User: What chemical problem does a binder face on this SRPBCC domain-containing protein from a Tissierellia bacterium? The binder is a 74-residue minibinder.

Target: MNQVILKQFDVMSDQSLVFKYFIEEDKLREWLCYEAVTDPYVDGRYELYWEPDEDHQNSTEGCRITVFEKPYLIAFDWKGPRSLDAIMNQGDPLTHVSVMLYPLAGDRTRLILQHSGFGEGEDWQRARMFFNQAWELALQRLVKLFEK

Starting binder: MEEYRIRVDVFYDDDGKPYLIFVNVYDEDGREIANLPVLLRPIKIYEPRGEEPVKAYLEDGEIYIVIRRKRRRR

The two are predicted to dock like this:
């Protein structure tokens, strides 16, 4: 039953700016990925690339935004690296990420991320463990961007 | 009889009041068939994926989640 990743971080910035870090391509490149192609609306692209590799072995190419409720909620499909193609990237369904932002006093933002849709079995458990650590590291980089 | 498992995660604001719920519904094979972020102030339900097997409604101050299983094609 532990088939989701849940992350909670407090970011020292207002929620409108934090939201931009999940949708604007130049801002995504500051903390999450090497390159991003995004369209800021439901069914817009959410295609992230982690290397300048022409065959895009590590990307979310083909992923779409599923919820776009600025500045509170963005959600999108997700894909894993090529080594996880057999379980994660078959599209029935892809795993899914939801990011909710809640405004806190003092121009701070509580960020809550859920990554769901991991299946059963050893390969899925390894995938979830991999992304749990990857999200932790990436979100720590995001938080650090706003520390003084 | 089919069994569904429901996961609910509740998040609270600084005053200790609930603000967000994530609801995830799994079928008997462990597949996620619904992923519903629910904002509690005001109540707003998002259905990011797969509208037909799961619907959500607000009626008389209560949130209803309806789970319908599609007929198999074979």
């Amino acid at each position: 039953m532990n088939q989701v990743i849940l992350k909670q971080f407090d970011v020292m910035s207002d929620q409108s700016l934090v939201f931009k870090y999940f949708i604007e391509e130049d801002k995504l490149r500051e903390w999450l990925c090497y390159e991003a192609v995004t369209d800021p609306y439901v069914d817009g692209r959410y295609e992230l690339y982690w290397e300048p590799d022409e065959d895009h072995q590590n990307s979310t190419e083909g992923c779409r935004i599923t919820v776009f409720e600025k500045p509170y909620l963005i959600a999108f499909d997700w894909k894993g690296p090529r080594s996880l193609d057999a379980i994660m990237n078959q599209g029935d369904p892809l795993t899914h990420v939801s990011v909710m932002l809640y405004p806190l006093a003092g121009d701070r933002t509580r960020l809550i991320l859920q990554h769901s849709g991991f299946g059963e079995g050893e390969d899925w458990q390894r995938a979830r463990m991999f992304f749990n650590q990857a999200w932790e590291l990436a979100l720590q980089r995001l938080v650090k961007l706003f520390e003084k | 009889m089919e069994e569904y498992r429901i996961r609910v995660d509740v998040f609270y604001d600084d005053d200790g009041k609930p603000y967000l719920i994530f609801v995830n519904v799994y079928d008997e094979d462990g597949r996620e068939i619904a992923n519903l972020p629910v904002l509690l102030r005001p109540i707003k339900i998002y259905e990011p994926r797969g509208e037909e097997p799961v619907k959500a409604y607000l009626e008389d101050g209560e949130i209803y989640i309806v789970i319908r299983r599609k007929r198999r094609r074979r």

Model: The site is mostly exposed strands, where greasy side chains lie among polar and charged ones. A binder must cover the former while replacing any hydrogen bonds the latter lose to water. All structures and outcomes here are computed, not measured.

User: Should I worry that Glu32→Gln + Arg49→His wrecks binding?

Model: Yes, binding is predicted to worsen. Binder Glu32 originally hydrogen-bonds to target Ser116, and binder Arg49 forms a salt bridge with target Asp77. The variant cannot be placed reliably, so its contacts are unknown, and neither mutation can be singled out.

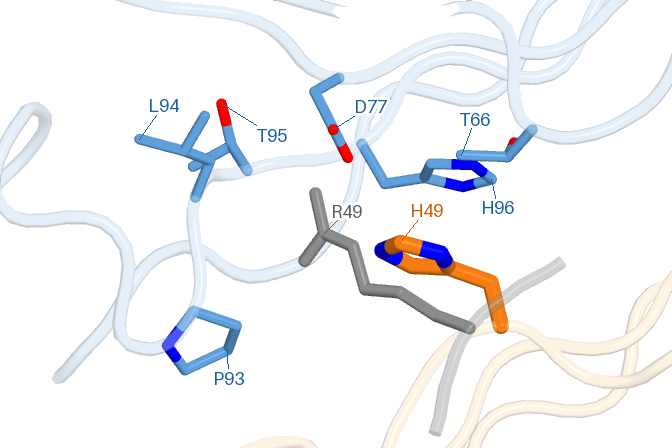
Arg49→His near target Asp77, Leu94 and His96, with the old side chain gray, the new one orange and target residues blue. In every panel, a dashed line is a polar contact in that particular model; the discussion ignores those that don't recur across predictions.

User: Judge Pro48→Val + Lys55→Glu: does binding drop?

Model: No, predicted binding climbs sharply, making this the current lead. The contacts don't explain it: binder position 48 keeps target His96 but loses Val67, position 55 has no lasting contact either way, and binder Arg49 loses its salt bridge. Valine may suit this strand better than proline, which lacks a backbone NH.

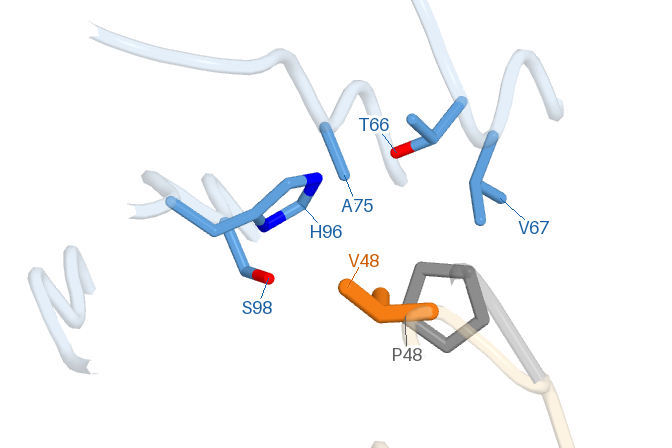
Pro48→Val near target Val67, Ala75 and His96.

User: Tell me plainly whether Arg7→Glu + Phe11→Leu helps or harms.

Model: It harms predicted binding. Binder position 7 trades packing on target Val4 for a hydrogen bond to the Gln3 backbone. Binder Leu11 still meets target Leu6 and Ile112, but may cover them less fully than phenylalanine.

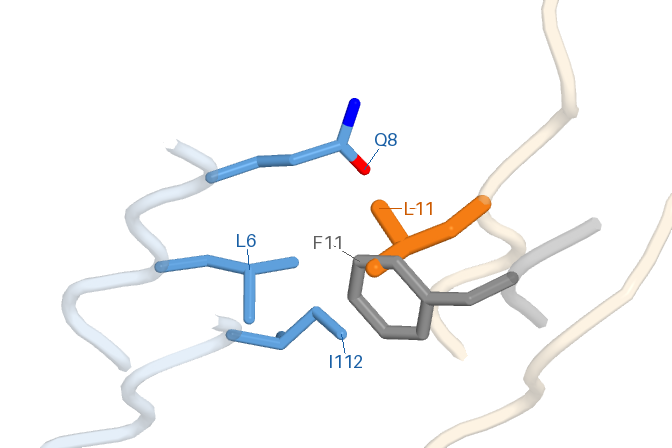
Phe11→Leu near target Leu6, Gln8 and Ile112.

User: Does Asn35→Phe bind more tightly or more loosely than the current lead?

Model: Neither; it is predicted to bind about as well, and is not kept. This binder strand position swaps a hydrogen bond to target Ser116 for packing against His96, Ser98 and Gln114, perhaps an even trade.

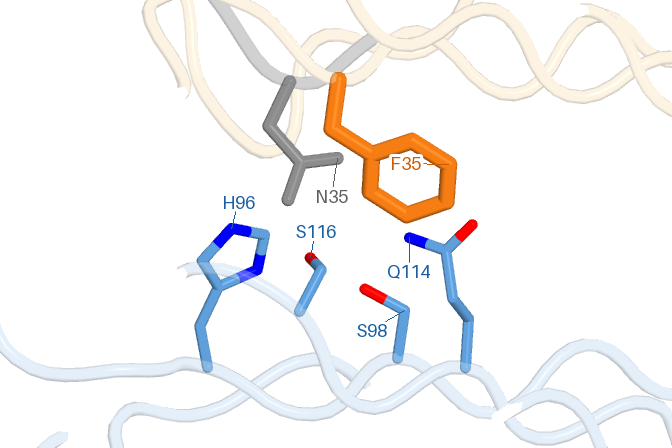
Asn35→Phe near target His96, Ser98, Gln114 and Ser116.

User: Does Leu39→Asn + Arg49→Tyr weaken binding?

Model: Yes, greatly, in the prediction. Binder Asn39 still touches target Met100, though an amide is a poor partner for that greasy side chain. Binder Tyr49 loses arginine's hold on target Pro93 and the Leu94 backbone. Either could be responsible.

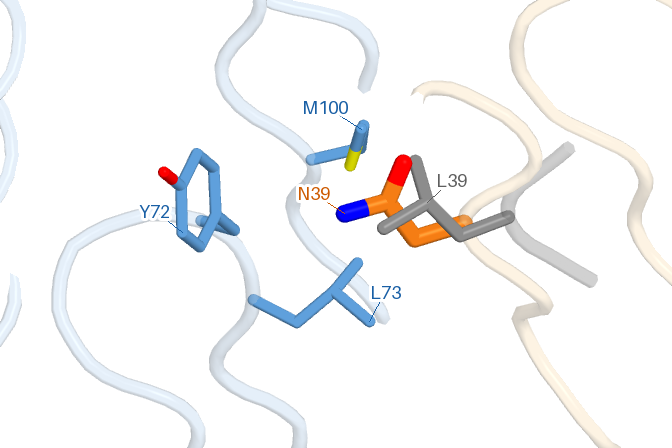
Leu39→Asn near target Tyr72, Leu73 and Met100.

User: Is Arg5→Lys + Tyr26→Trp cause for worry?

Model: No, it should enhance predicted binding, and it becomes the current lead. Binder Lys5 reaches target Met1, where arginine had no stable contact, and the broader Trp26 ring rests on target Val4, which tyrosine only grazed. Binder Glu32 and Asn35 also gain hydrogen bonds to target His96. The credit cannot be divided.

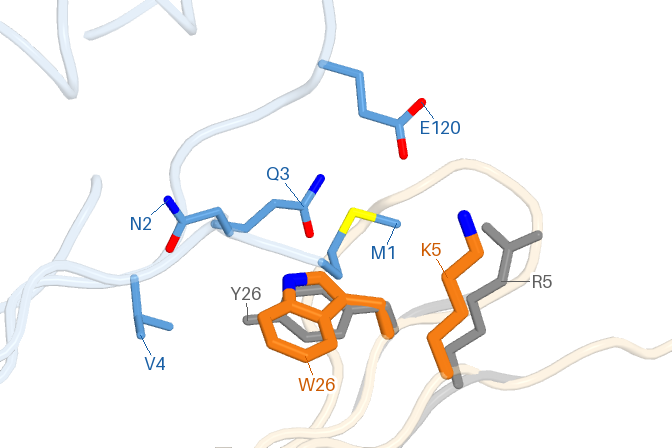
Arg5→Lys + Tyr26→Trp near target Met1, Gln3 and Val4.

User: What about Glu32→Leu: does binding fall?

Model: Yes, predicted binding falls steeply. From a binder loop, Glu32 hydrogen-bonds to target His96, Ser116 and the Gly117 backbone. Leucine's side chain cannot, which probably explains the loss, although the variant's placement is too uncertain to read.

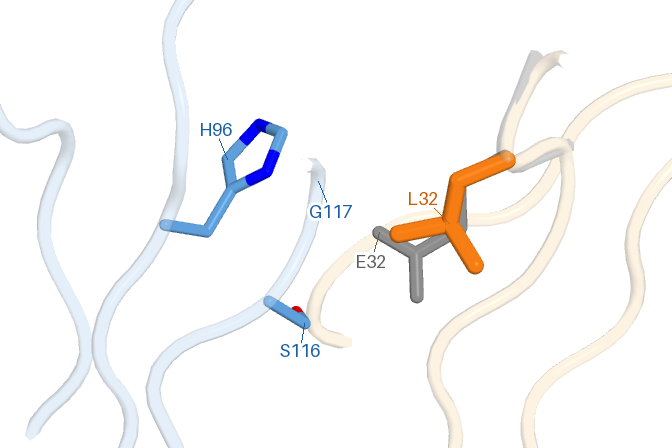
Glu32→Leu near target His96, Ser116 and Gly117.

User: Does Leu39→Phe + Val48→Met help or harm?

Model: It is predicted to harm badly. Binder Phe39 keeps leucine's partners, target Tyr72 and Met100, while Met48 adds target Val67 and Ser98 to Ala75 and His96. Binder Arg49 loses its hydrogen bond to target His96, so the added bulk may disturb the fit.

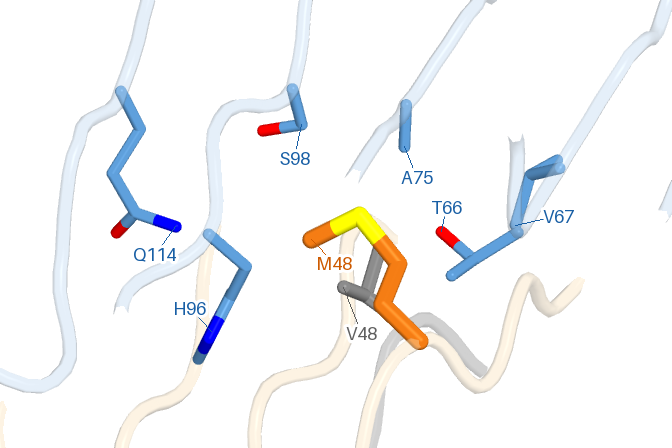
Val48→Met near target Val67, Ala75, His96 and Ser98.

User: Is Leu20→Phe + Arg49→Asp tighter or looser than the current lead?

Model: Far looser, as modelled. Binder position 20 stays against target Met100 and Ile112, but Asp49 gives up arginine's contacts with target Pro93 and His96. A short acid may be unwelcome near target Asp77, though the larger ring could also contribute.

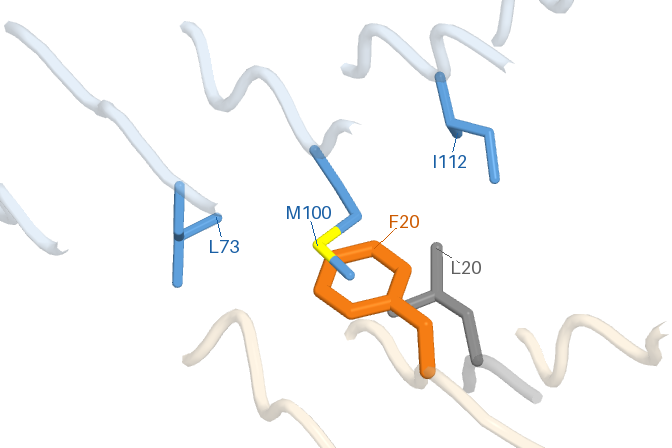
Leu20→Phe near target Leu73, Met100 and Ile112.

User: Does Arg41→Phe weaken binding?

Model: Yes, predicted binding is much weaker. Arg41, in a binder loop, only brushes target Tyr102, and phenylalanine finds no lasting partner. The contacts don't account for so large a loss.

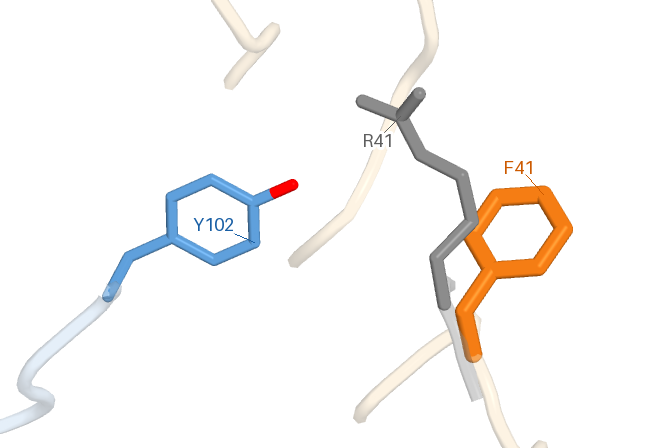
Arg41→Phe near target Tyr102.

User: Should I worry about Glu32→Gln + Asn35→Thr?

Model: Yes, binding is predicted to worsen greatly. Both binder positions lose their hydrogen bonds to target His96 and Ser116. Gln32 keeps its bond to the target's Gly117 backbone, and Thr35 its bond to target Gln114. Being polar is apparently not enough; charge and reach may matter.

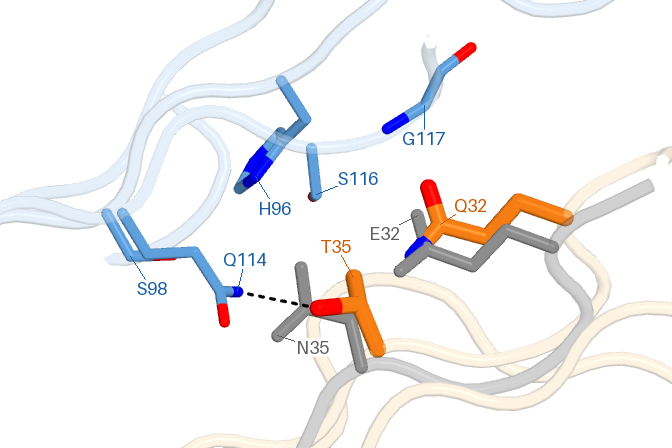
Glu32→Gln + Asn35→Thr near target His96, Gln114, Ser116 and Gly117.

User: Judge Asp13→Tyr: does binding drop?

Model: Yes, steeply, by prediction. Binder loop residue Asp13 barely reaches target Arg110, whereas tyrosine lies against target Tyr102. However, binder Asn35 and Arg49 lose hydrogen bonds to target Gln114 and His96, respectively. Those losses, or removing an acid near arginine, may outweigh the new packing.

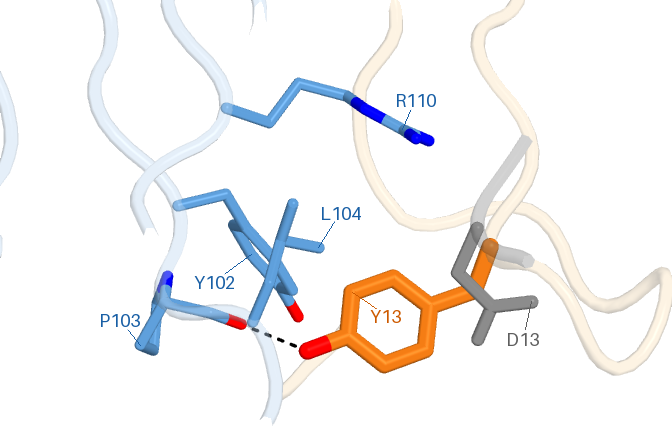
Asp13→Tyr near target Tyr102 and Arg110.

User: Plainly, does Asn24→Ser + Trp26→Gln help or harm?

Model: It harms predicted binding. Binder Ser24, shorter than asparagine, loses the hydrogen bond to target Gln114. Binder Gln26 bonds to target Gln3 but gives up packing on Val4, and that new bond seemingly cannot repay the losses.

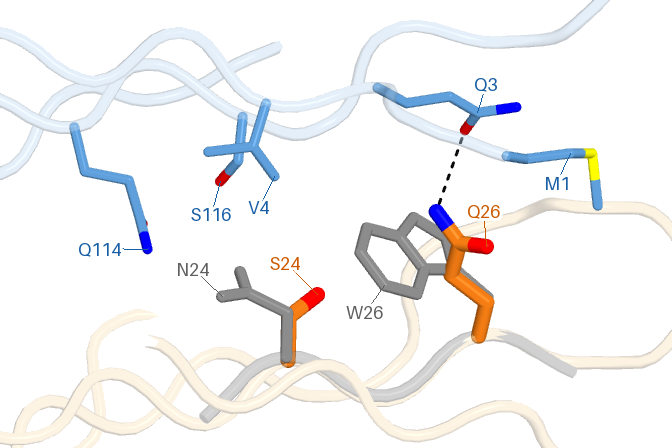
Asn24→Ser + Trp26→Gln near target Gln3, Val4 and Gln114.

User: Does Tyr19→Phe bind more tightly or more loosely?

Model: More tightly, in the prediction, so it becomes the current lead. This binder strand residue keeps target Tyr102 and Arg110 and adds Ile112. Dropping the hydroxyl may let the ring settle against that greasy side chain.

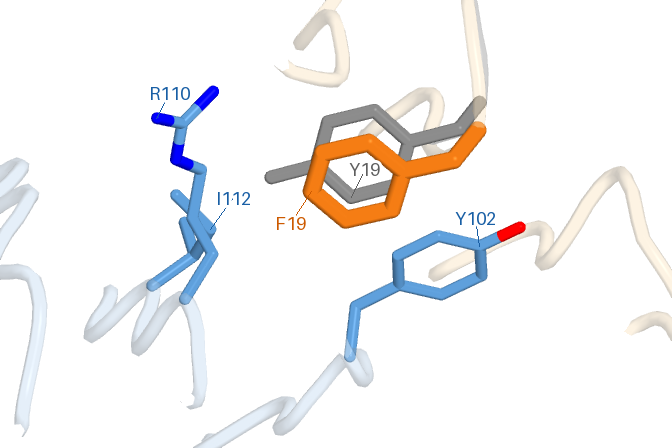
Tyr19→Phe near target Tyr102, Arg110 and Ile112.

User: Does Asp14→Ser + Glu32→Gln weaken binding?

Model: Yes, predicted binding weakens greatly. Binder Ser14 escapes aspartate's repulsion from target Asp10 but forfeits salt bridges to Arg108 and Arg110. Binder Gln32 loses glutamate's hydrogen bonds and only skims target Ser116 and Gly117. Either lost acid could matter.

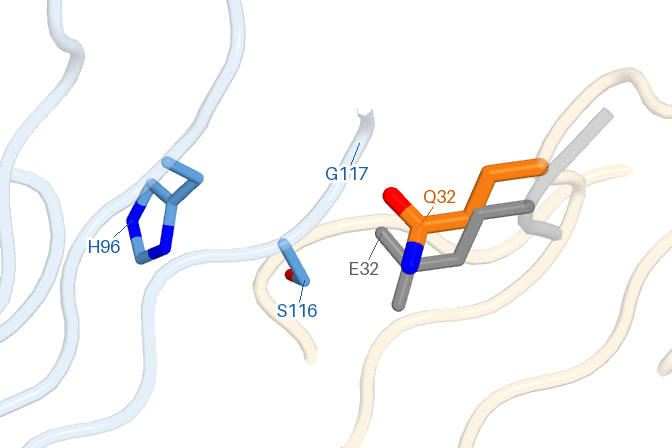
Glu32→Gln near target His96, Ser116 and Gly117.

User: Might Phe19→Trp wreck binding?

Model: It is predicted to worsen it. Binder Trp19 keeps target Tyr102 and Ile112 and gains Met100 and Leu101, but leaves Arg110. Binder Leu39 also slips off target Tyr102, suggesting the larger ring crowds this patch.

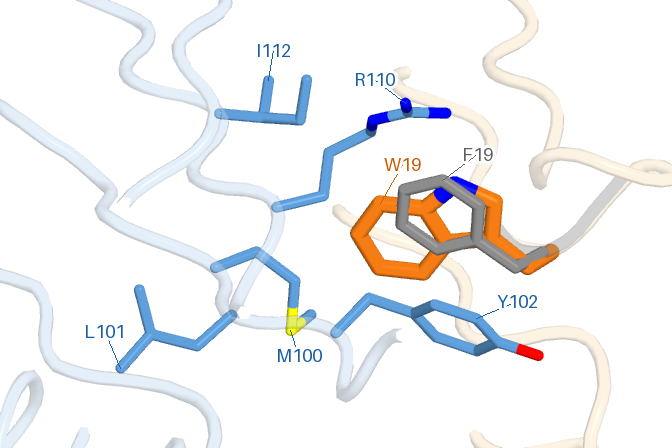
Phe19→Trp near target Met100, Tyr102, Arg110 and Ile112.

User: Which design comes out best, and what does this target want?

Model: The best carries Arg5→Lys + Tyr19→Phe + Tyr26→Trp + Pro48→Val + Lys55→Glu. It is predicted to bind far better than the start, with a confidently modelled interface.

Final binder: MEEYKIRVDVFYDDDGKPFLIFVNVWDEDGREIANLPVLLRPIKIYEVRGEEPVEAYLEDGEIYIVIRRKRRRR

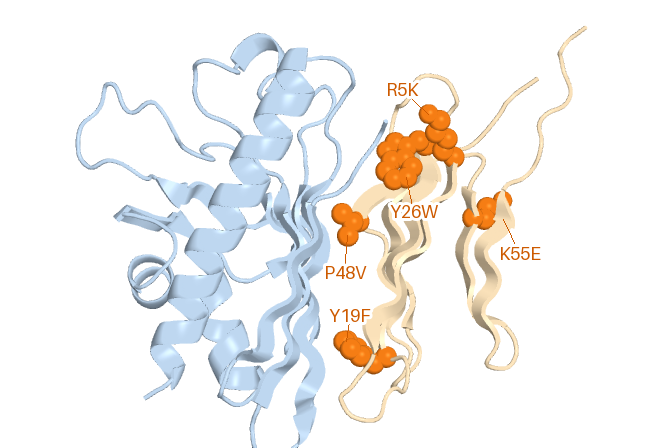
The whole final complex, with the target pale blue, the binder pale orange and side chains that differ from the start as orange spheres.

The predictions favor fitted hydrophobic side chains on the binder's strands: Phe11, Leu20 and Phe22 around target Ile112, Trp26 on target Val4, Leu39 on target Met100 and Val48 by target Ala75. At binder position 19, phenylalanine beats both tyrosine and tryptophan.

They also favor polar partners: binder Glu32 at target His96 and Ser116, Asn24 at target Gln114, Asp14 at target Arg108 and Arg110, and Arg49 at target Asp77 and His96. Binder Asn35 joins this network, though phenylalanine is tolerated there in an earlier lead. Many of these preferences rest on paired mutations or contacts alone, so they remain tentative.

The predictions argue against replacing binder Glu32 or Arg49, putting aromatic rings in place of binder Asp13 or Arg41, and adding bulk merely to touch more of the target.